# Varying a minibinder against a bacterial transposase

The target is a bacterial transposase.

Target sequence: MTSIDLLKFMLPDFLVDHFEVVSANDTEEILHLYFEEKIKPPKEFDTLELVSKGFQDEITIQDFPLRGKLVYLHIKRRRWTNKSNGEIIKRDWTLVAKGTRMTEEFAAFLKEINR

Starting binder: HLSSKEFIEKLLSEIAEYKAQGEKFKKELPEGVKAANKAFDKLEELLKSGKSRKEIKDEFEDFVADALEKGEKISIIVIIKLLTDLRNWVAEEQ

Folding the sequences together gives this model.
Amino acid sequence: MTSIDLLKFMLPDFLVDHFEVVSANDTEEILHLYFEEKIKPPKEFDTLELVSKGFQDEITIQDFPLRGKLVYLHIKRRRWTNKSNGEIIKRDWTLVAKGTRMTEEFAAFLKEINR
Amino acid sequence: HLSSKEFIEKLLSEIAEYKAQGEKFKKELPEGVKAANKAFDKLEELLKSGKSRKEIKDEFEDFVADALEKGEKISIIVIIKLLTDLRNWVAEEQ
């Protein structure tokens, strides 16, 4: 079991369900966690033929300290292209919140990532 | 599965540790620590209240939702984990 695997036990299910923890930089003073959205396209567009179009700009969220360290979450959300018309598609995180057990209580995170 | 007493004692201990972490970093995150401490104080009050598992969960959810509506910063990892633990605790009763 890797250090990243152990850190996943500390994370909310919605983060692990929708993002891969691709790296961590764990210094004496600061914990940096790096997340990449999983490649599986948004469910609300499952009738479209989508192809991955890489990542949007990374966002950084400073969170509450853990294990004696400052915590920074570095999040790369994905985007897709609709093959039929070239339109750029992004996951709607408010729909993800409404469709899970993680509704109103994730609003702060959703405000940070839903731009 | 933990008994209700054991769960409450565990969560109160965890809250105390979170408060100590916040105090250590109060200079670096003054507003974030202040907002988190309000939520910790509320949950601590609820855990000591004698209310049912469902009442504790619902009232804490309402408190967090109200804080977000007022524009207060809420810890993503810690507060959401506490909410998840409460939901699991309620689900065990069913």
């Amino acid at each position: 079991m890797t250090s990243i695997d152990l850190l996943k036990f500390m994370l909310p299910d919605f983060l692990v369900d929708h993002f891969e923890v691709v790296s961590a930089n764990d210094t004496e003073e600061i914990l940096h966690l790096y997340f990449e959205e999983k490649i599986k396209p948004p469910k609300e567009f499952d009738t479209l033929e989508l192809v991955s179009k890489g990542f949007q700009d990374e966002i950084t969220i400073q969170d509450f300290p853990l294990r004696g360290k400052l915590v920074y979450l570095h999040i790369k959300r994905r985007r897709w292209t609709n093959k039929s018309n070239g339109e750029i598609i992004k996951r709607d995180w408010t729909l993800v919140a409404k469709g899970t057990r993680m509704t109103e209580e994730f609003a702060a995170f959703l405000k940070e990532i839903n731009r | 599965h933990l008994s209700s007493k054991e769960f409450i004692e565990k969560l109160l201990s965890e809250i105390a540790e979170y408060k100590a972490q916040g105090e250590k970093f109060k200079k670096e995150l003054p507003e974030g620590v202040k907002a988190a401490n309000k939520a910790f104080d509320k949950l601590e009050e609820l855990l000591k209240s004698g209310k049912s598992r469902k009442e504790i969960k619902d009232e804490f959810e309402d408190f967090v939702a109200d804080a977000l509506e007022k524009g207060e910063k809420i810890s993503i990892i810690v507060i959401i984990k506490l909410l998840t633990d409460l939901r699991n605790w309620v689900a065990e009763e069913q």

Every structure here is computed, and every effect on binding is a prediction rather than a measurement.

## 1. I76A

Binder I76, in helix 4, rests against target I61 and F109, and its backbone hydrogen-bonds to target D63. Does binding get better or worse with I76A?

Worse, by prediction, so the starting design remains the parent, the best so far. No reliable bound arrangement emerges; alanine probably leaves a hydrophobic pocket underfilled.

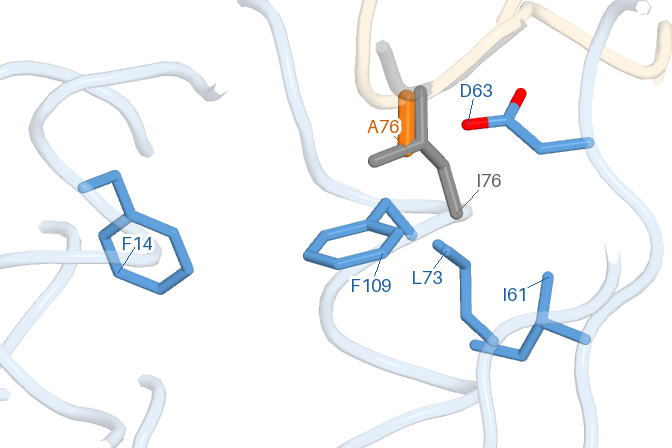
I76A near target I61, D63 and F109, with the old side chain gray, the new one orange and target residues blue. Dashes in these pictures mark polar contacts in a single prediction; the discussion ignores those that don't recur across predictions.

## 2. A65L + I74R

Binder A65 in helix 3 grazes target E104, while loop residue I74 grazes target A108. Would A65L + I74R be worth keeping?

Not especially: predicted binding hardly moves, and the parent stays. R74 makes a backbone-to-backbone hydrogen bond with target F64, but binder S75 loses its bond to target D63, perhaps cancelling the gain.

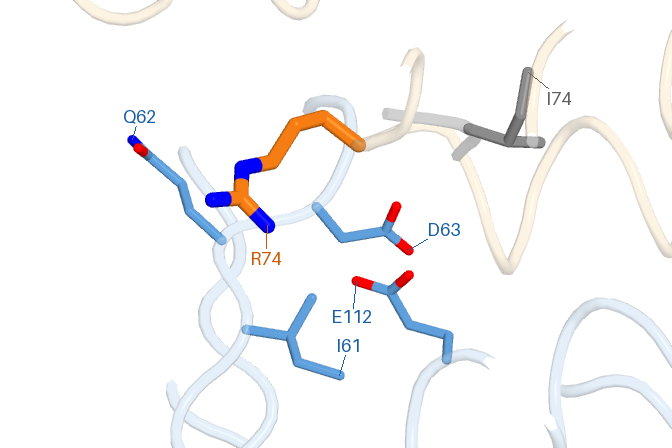
I74R near target Q62, D63 and E112, with the parent overlaid on the new pose.

## 3. V64L + I80G

Binder V64 in helix 3 brushes target E105, and I80 in helix 4 sits against target P12 and F106. V64L + I80G binds about as well as the parent: true or false?

False; it is predicted to bind far better and becomes the parent. L64 has no lasting target contact, and G80 only skims target P12. Removing bulk may let helix 4 settle better, though neither change is tested alone.

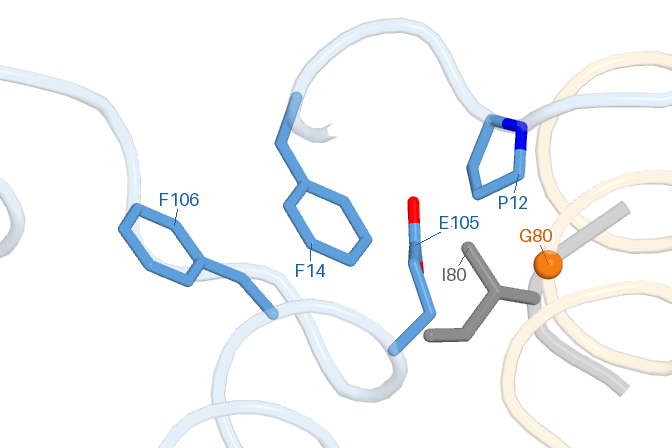
I80G beside target P12 and F106.

## 4. G80K + R87G

Binder G80 lies lightly against target P12, and R87, farther along helix 4, meets target T103. With G80K + R87G, would binding remain the same?

No, computed binding falls steeply. K80 presses on target P12 and forms a salt bridge with target D13, while G87 loses touch. Crowding at 80, the missing arginine or glycine's tendency to loosen helices could outweigh that bridge.

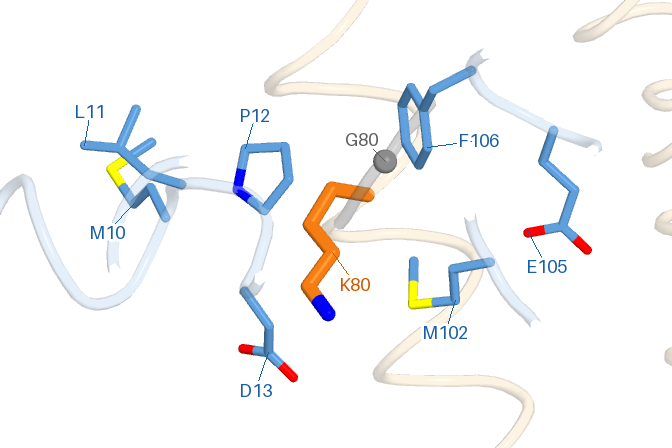
G80K near target P12 and D13.

## 5. L68Q + V78F

Binder L68 in helix 3 covers target A107, A108 and K111; V78 in helix 4 meets target F64. Suppose you are considering ordering L68Q + V78F: should you expect better or worse binding?

Expect worse. F78 adds target P65 and L66, but Q68 loses target K111, and binder I77 loses target L66 and L73. Polar glutamine may suit the alanine patch poorly, or the ring may displace its neighbor.

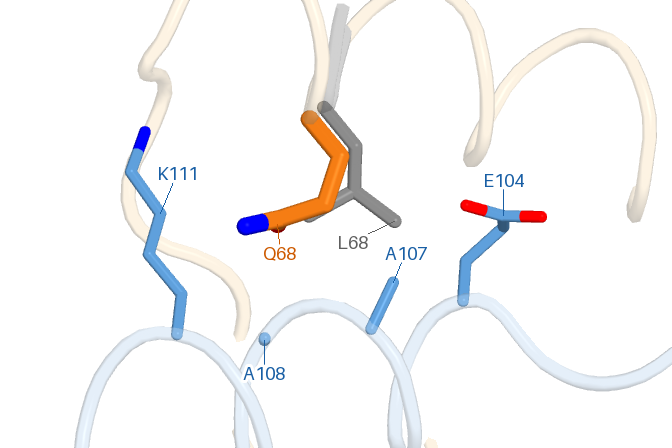
L68Q facing target A107, A108 and K111.

## 6. L29H + L68E

Binder loop residue L29 touches target Q62, and L68 both contacts target K111 and hydrogen-bonds to it through the backbone. True or false: L29H + L68E boosts affinity?

False; modeled affinity goes down. H29 keeps target Q62, whereas E68 retains only target A107. This second loss with a polar residue at 68 suggests a hydrophobic preference, although both come in paired changes.

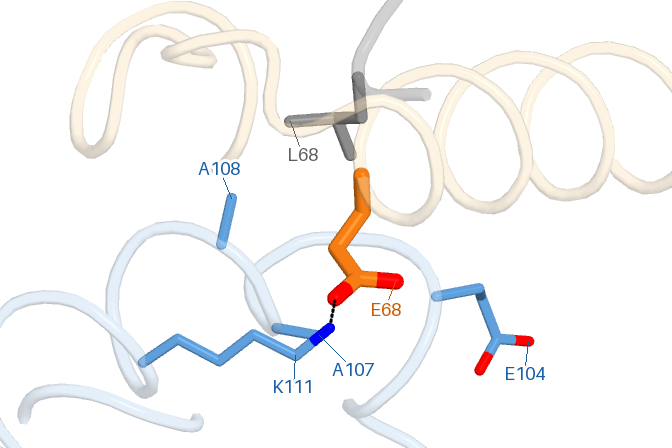
L68E beside target E104, A107 and K111.

## 7. F25L + L29H

Binder F25 in helix 1 lies across target P65, G68, K69 and L70, with L29 against target Q62. Does F25L + L29H make binding worse or better?

Far worse, the prediction says. L25 reaches the same residues and H29 adds hydrogen bonds to target Q62, so the contacts do not explain the drop.

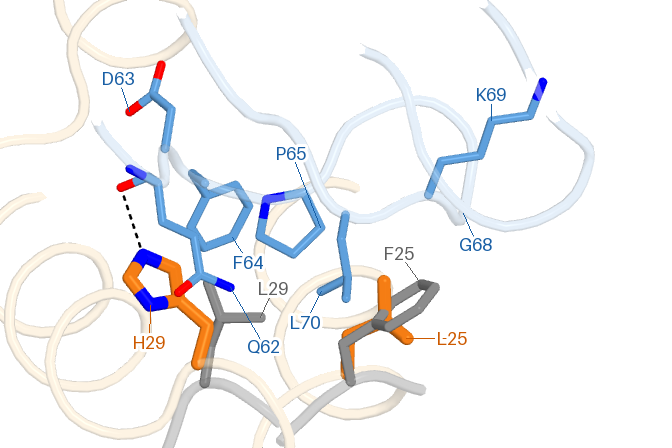
F25L + L29H near target Q62, P65 and L70.

## 8. A36V + I77Y

Binder A36 in helix 2 touches target F64; I77 in helix 4 nestles among target L11, L66 and L73. Is A36V + I77Y worth adopting?

No, predicted binding declines sharply, and the binder cannot be placed with confidence. Tyrosine may fit the leucine cluster badly, though valine could also contribute.

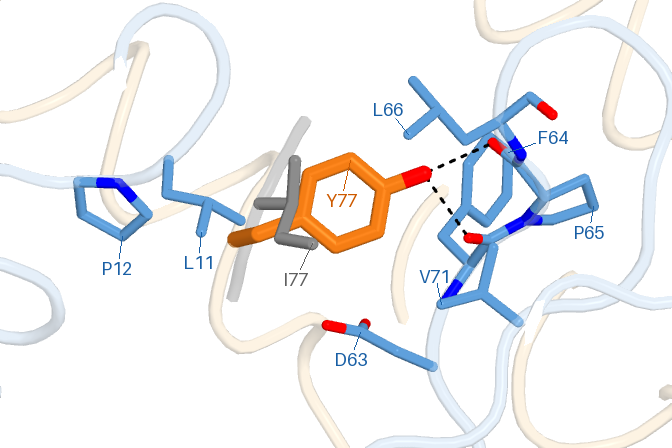
I77Y near target L11, D63 and L66.

## 9. Q21D

Binder Q21 in helix 1 hydrogen-bonds to the backbone of target G68. Is it true that Q21D and the parent bind about equally?

No; the variant is computed to bind better and becomes the parent. D21 bonds to the backbones of target R67 and G68 and touches target P65, while binder K24 gains a bond to target G68. The short carboxylate probably suits the loop's backbone NH groups.

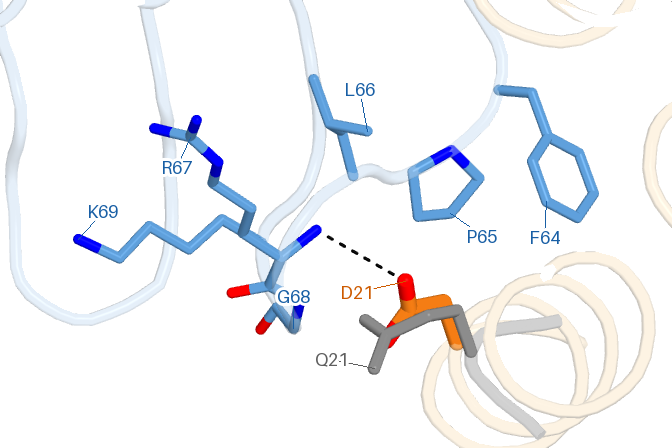
Q21D beside target P65, R67 and G68.

## 10. K24S + L83Y

Binder K24 in helix 1 now holds target G68, while L83 in helix 4 brushes target E104 and E105. If K24S + L83Y were the only difference, would binding hold steady?

No, it is predicted to fall a long way. Neither new residue keeps a stable target contact. Serine is probably too short to reach the loop; tyrosine's share is unclear.

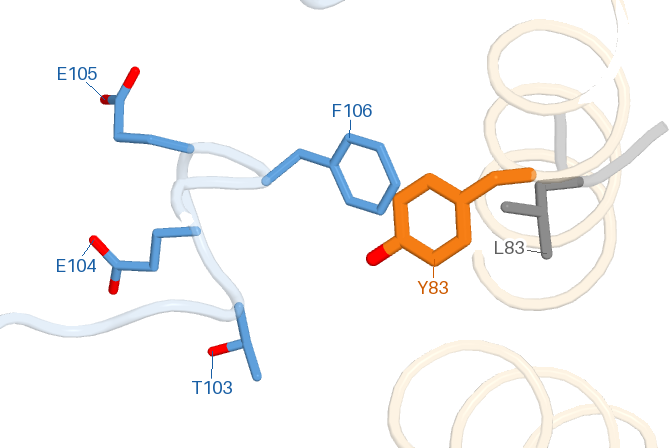
L83Y near target E104 and E105.

## 11. Y18W + I76G

Binder Y18 in helix 1 skims target M10, F64 and L66; I76 sits among target F14, I61, A108 and F109. If you ordered Y18W + I76G, would you expect a stronger or weaker binder?

Expect a much weaker one. W18 stays marginal, and G76 merely grazes target D63 and F106. As with alanine in step 1, an emptied pocket is the likely cause.

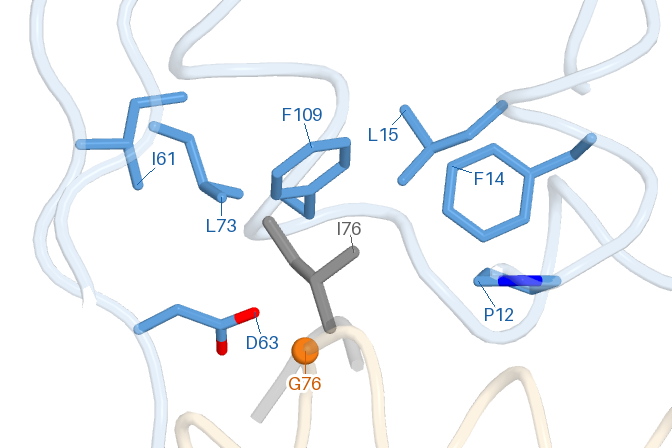
I76G amid target F14, I61 and F109.

## 12. A65Q + G80K

Binder A65 and G80 make only glancing contact with target E104 and E105, respectively. A65Q + G80K raises affinity: true or false?

False; computed affinity drops heavily. Q65 remains peripheral. K80 bonds to the backbone of target L11, but binder I76 loses target F14 and A108. Together with step 4, this suggests that bulk at 80 disturbs how helix 4 sits.

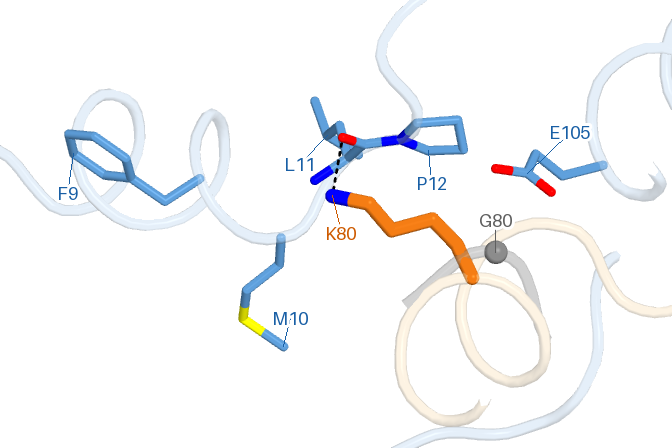
G80K near target L11, P12 and E105.

## 13. G22I

Binder G22 in helix 1 scarcely reaches target F64. Can you tell whether G22I helps or hurts binding?

It hurts greatly, by prediction. I22 only brushes target P65, while binder D21, E28 and F40 lose their packing against target P65, L70 and F64, respectively. The branched side chain may wedge the binder away from this loop.

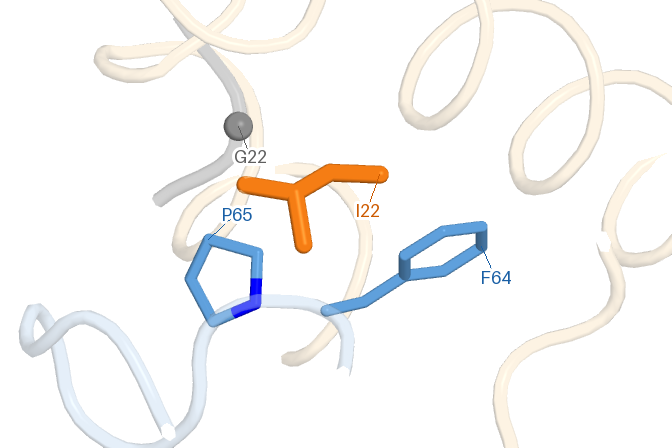
G22I beside target F64 and P65.

## 14. I76N + R87T

Binder I76 fills its hydrophobic pocket, and R87 now forms salt bridges with target E104 and E105. Would I76N + R87T deserve keeping?

No, modeled binding declines. The binder shifts, N76 trades the pocket for target F64, and T87 makes no steady contact. Burying a polar amide is probably costly, and the lost bridges may add to the cost.

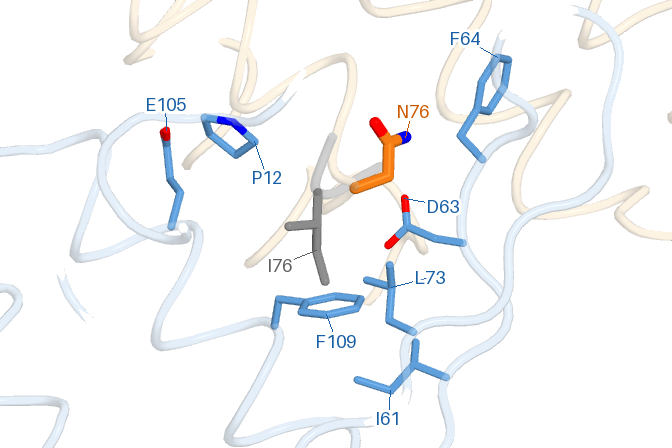
I76N near target I61, F64 and F109.

## 15. I77Y + K81L

In helix 4, binder I77 meets target L11 and L73, and K81 meets target M10. Suppose someone claims that I77Y + K81L binds about as well as the parent. True or false?

False; predicted binding is far worse. Both new residues touch target M10, L11 and P12, and Y77 adds target L33 and L66 but loses L73. The broader contact does not explain the result, though tyrosine also features in the decline at step 8.

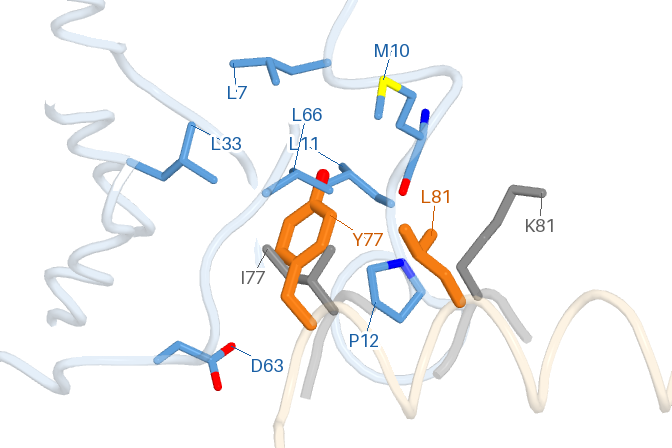
I77Y + K81L near target M10, L11 and L33.

## 16. G22W + K73W

Binder G22 grazes target F64, and loop residue K73 grazes target Q62 and E112. Would G22W + K73W leave binding unchanged?

No, a large decrease is predicted. Both tryptophans reach target F64, and W22 bonds to the backbone of target P65, but binder D21, K24 and E28 lose contacts with that loop. This echoes step 13 and suggests crowding at 22.

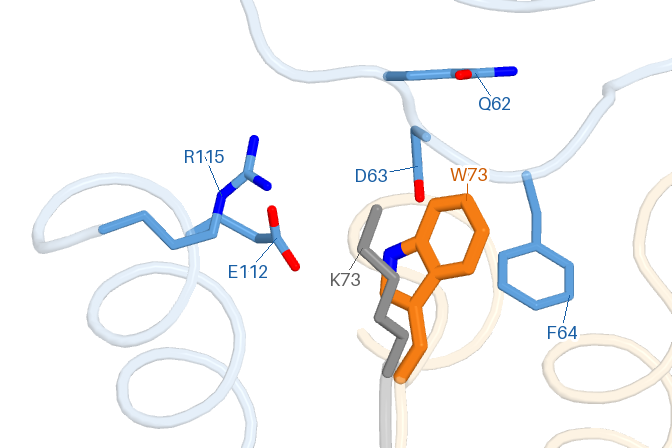
K73W near target D63, F64 and E112.

## 17. A36N + E61S

Binder A36 leans on target F64, and E61 in helix 3 lies against target E104, which is also negative. Before ordering A36N + E61S, would you bet on better or worse binding?

The prediction is better, and this becomes the parent. N36 and S61 keep the same partners, while binder K57 gains a salt bridge with target E104. Relief of charge repulsion is plausible, but neither change is isolated.

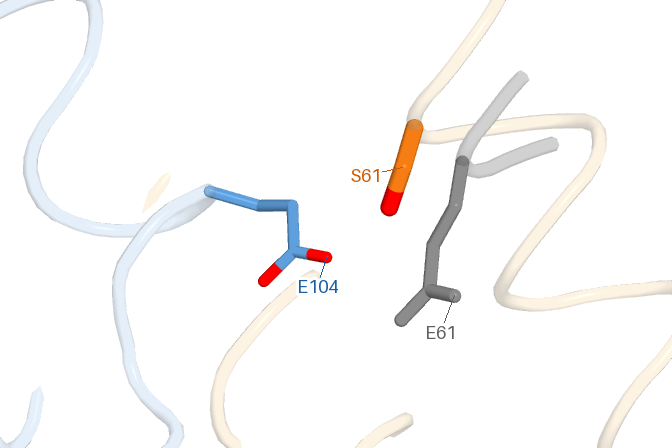
E61S beside target E104.

## 18. I76R

Binder I76 now touches target F14, I61, L73, A108, F109 and E112. True or false: I76R strengthens binding?

False; it is expected to weaken severely. R76 forms a salt bridge with target E112 but gives up target I61, L73 and A108. A charge pair apparently cannot repay the lost hydrophobic packing.

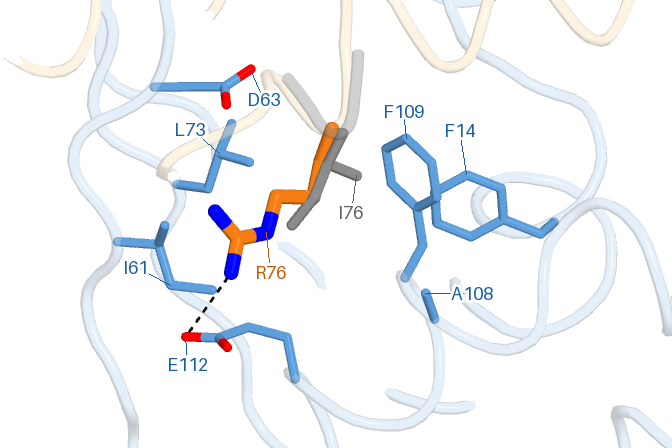
I76R among target F14, F109 and E112.

## 19. L68Q + T84K

Binder L68 spans target A107, A108 and K111; T84 in helix 4 hydrogen-bonds to target E105 and the backbone of target D13. Does binding get better or worse with L68Q + T84K?

Worse, as modeled. Q68 keeps only target A107, and K84 exchanges the hydrogen bonds for a salt bridge with target D13. Either loss could be responsible.

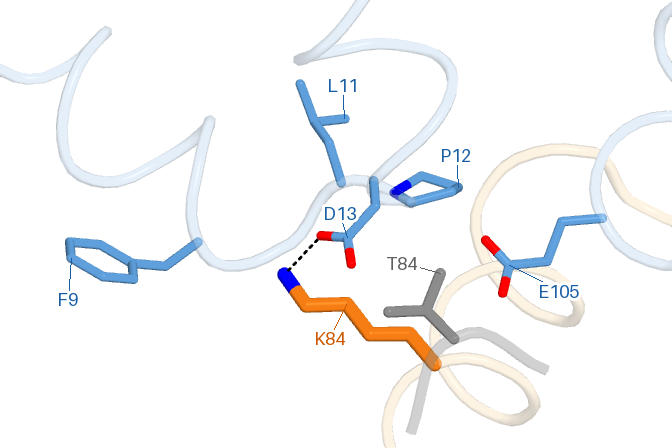
T84K near target D13 and E105.

## What this target wants

The best design comes from step 17. It carries Q21D + A36N + E61S + V64L + I80G and is predicted to bind far better than the start, with a confidently modeled interface.

Final binder: HLSSKEFIEKLLSEIAEYKADGEKFKKELPEGVKANNKAFDKLEELLKSGKSRKEIKDEFSDFLADALEKGEKISIIVIGKLLTDLRNWVAEEQ

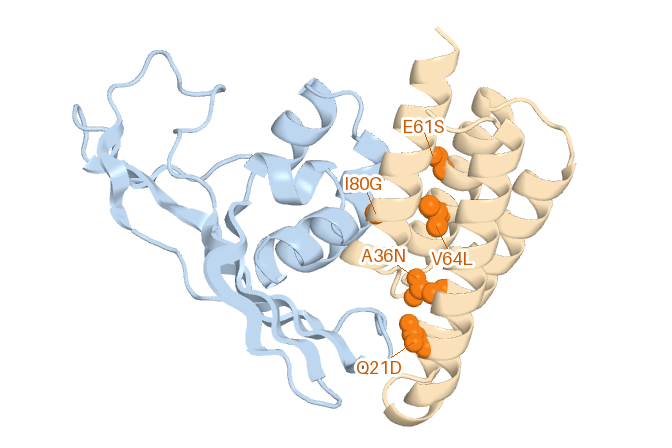
The final complex, with the target pale blue, the binder pale orange and side chains that differ from the start as orange spheres.

The predictions favor a hydrophobic center: isoleucine at binder 76 against target F14, I61 and F109, and another at 77 against target L11 and L73, both backbone-bonded to target D63. Smaller, polar or charged residues at 76 all fare worse. Paired changes also argue for leucine at binder 68 and against tyrosine at 77.

Along the target's F64 to L70 stretch, they favor aspartate at binder 21 for backbone hydrogen bonds and glycine at 22 for close approach. Binder K24 and aromatic F25 appear worth retaining, while binder N36, F40 and V78 surround target F64.

Near the target's acidic D13, E104 and E105, the favored design offers neutral S61, hydrogen-bonding T84 and positive K57 and R87. The predictions discourage bulk at binder 22 and probably 80, likely disfavor an acid facing target E104, and give no support to gaining a salt bridge at the expense of hydrophobic packing.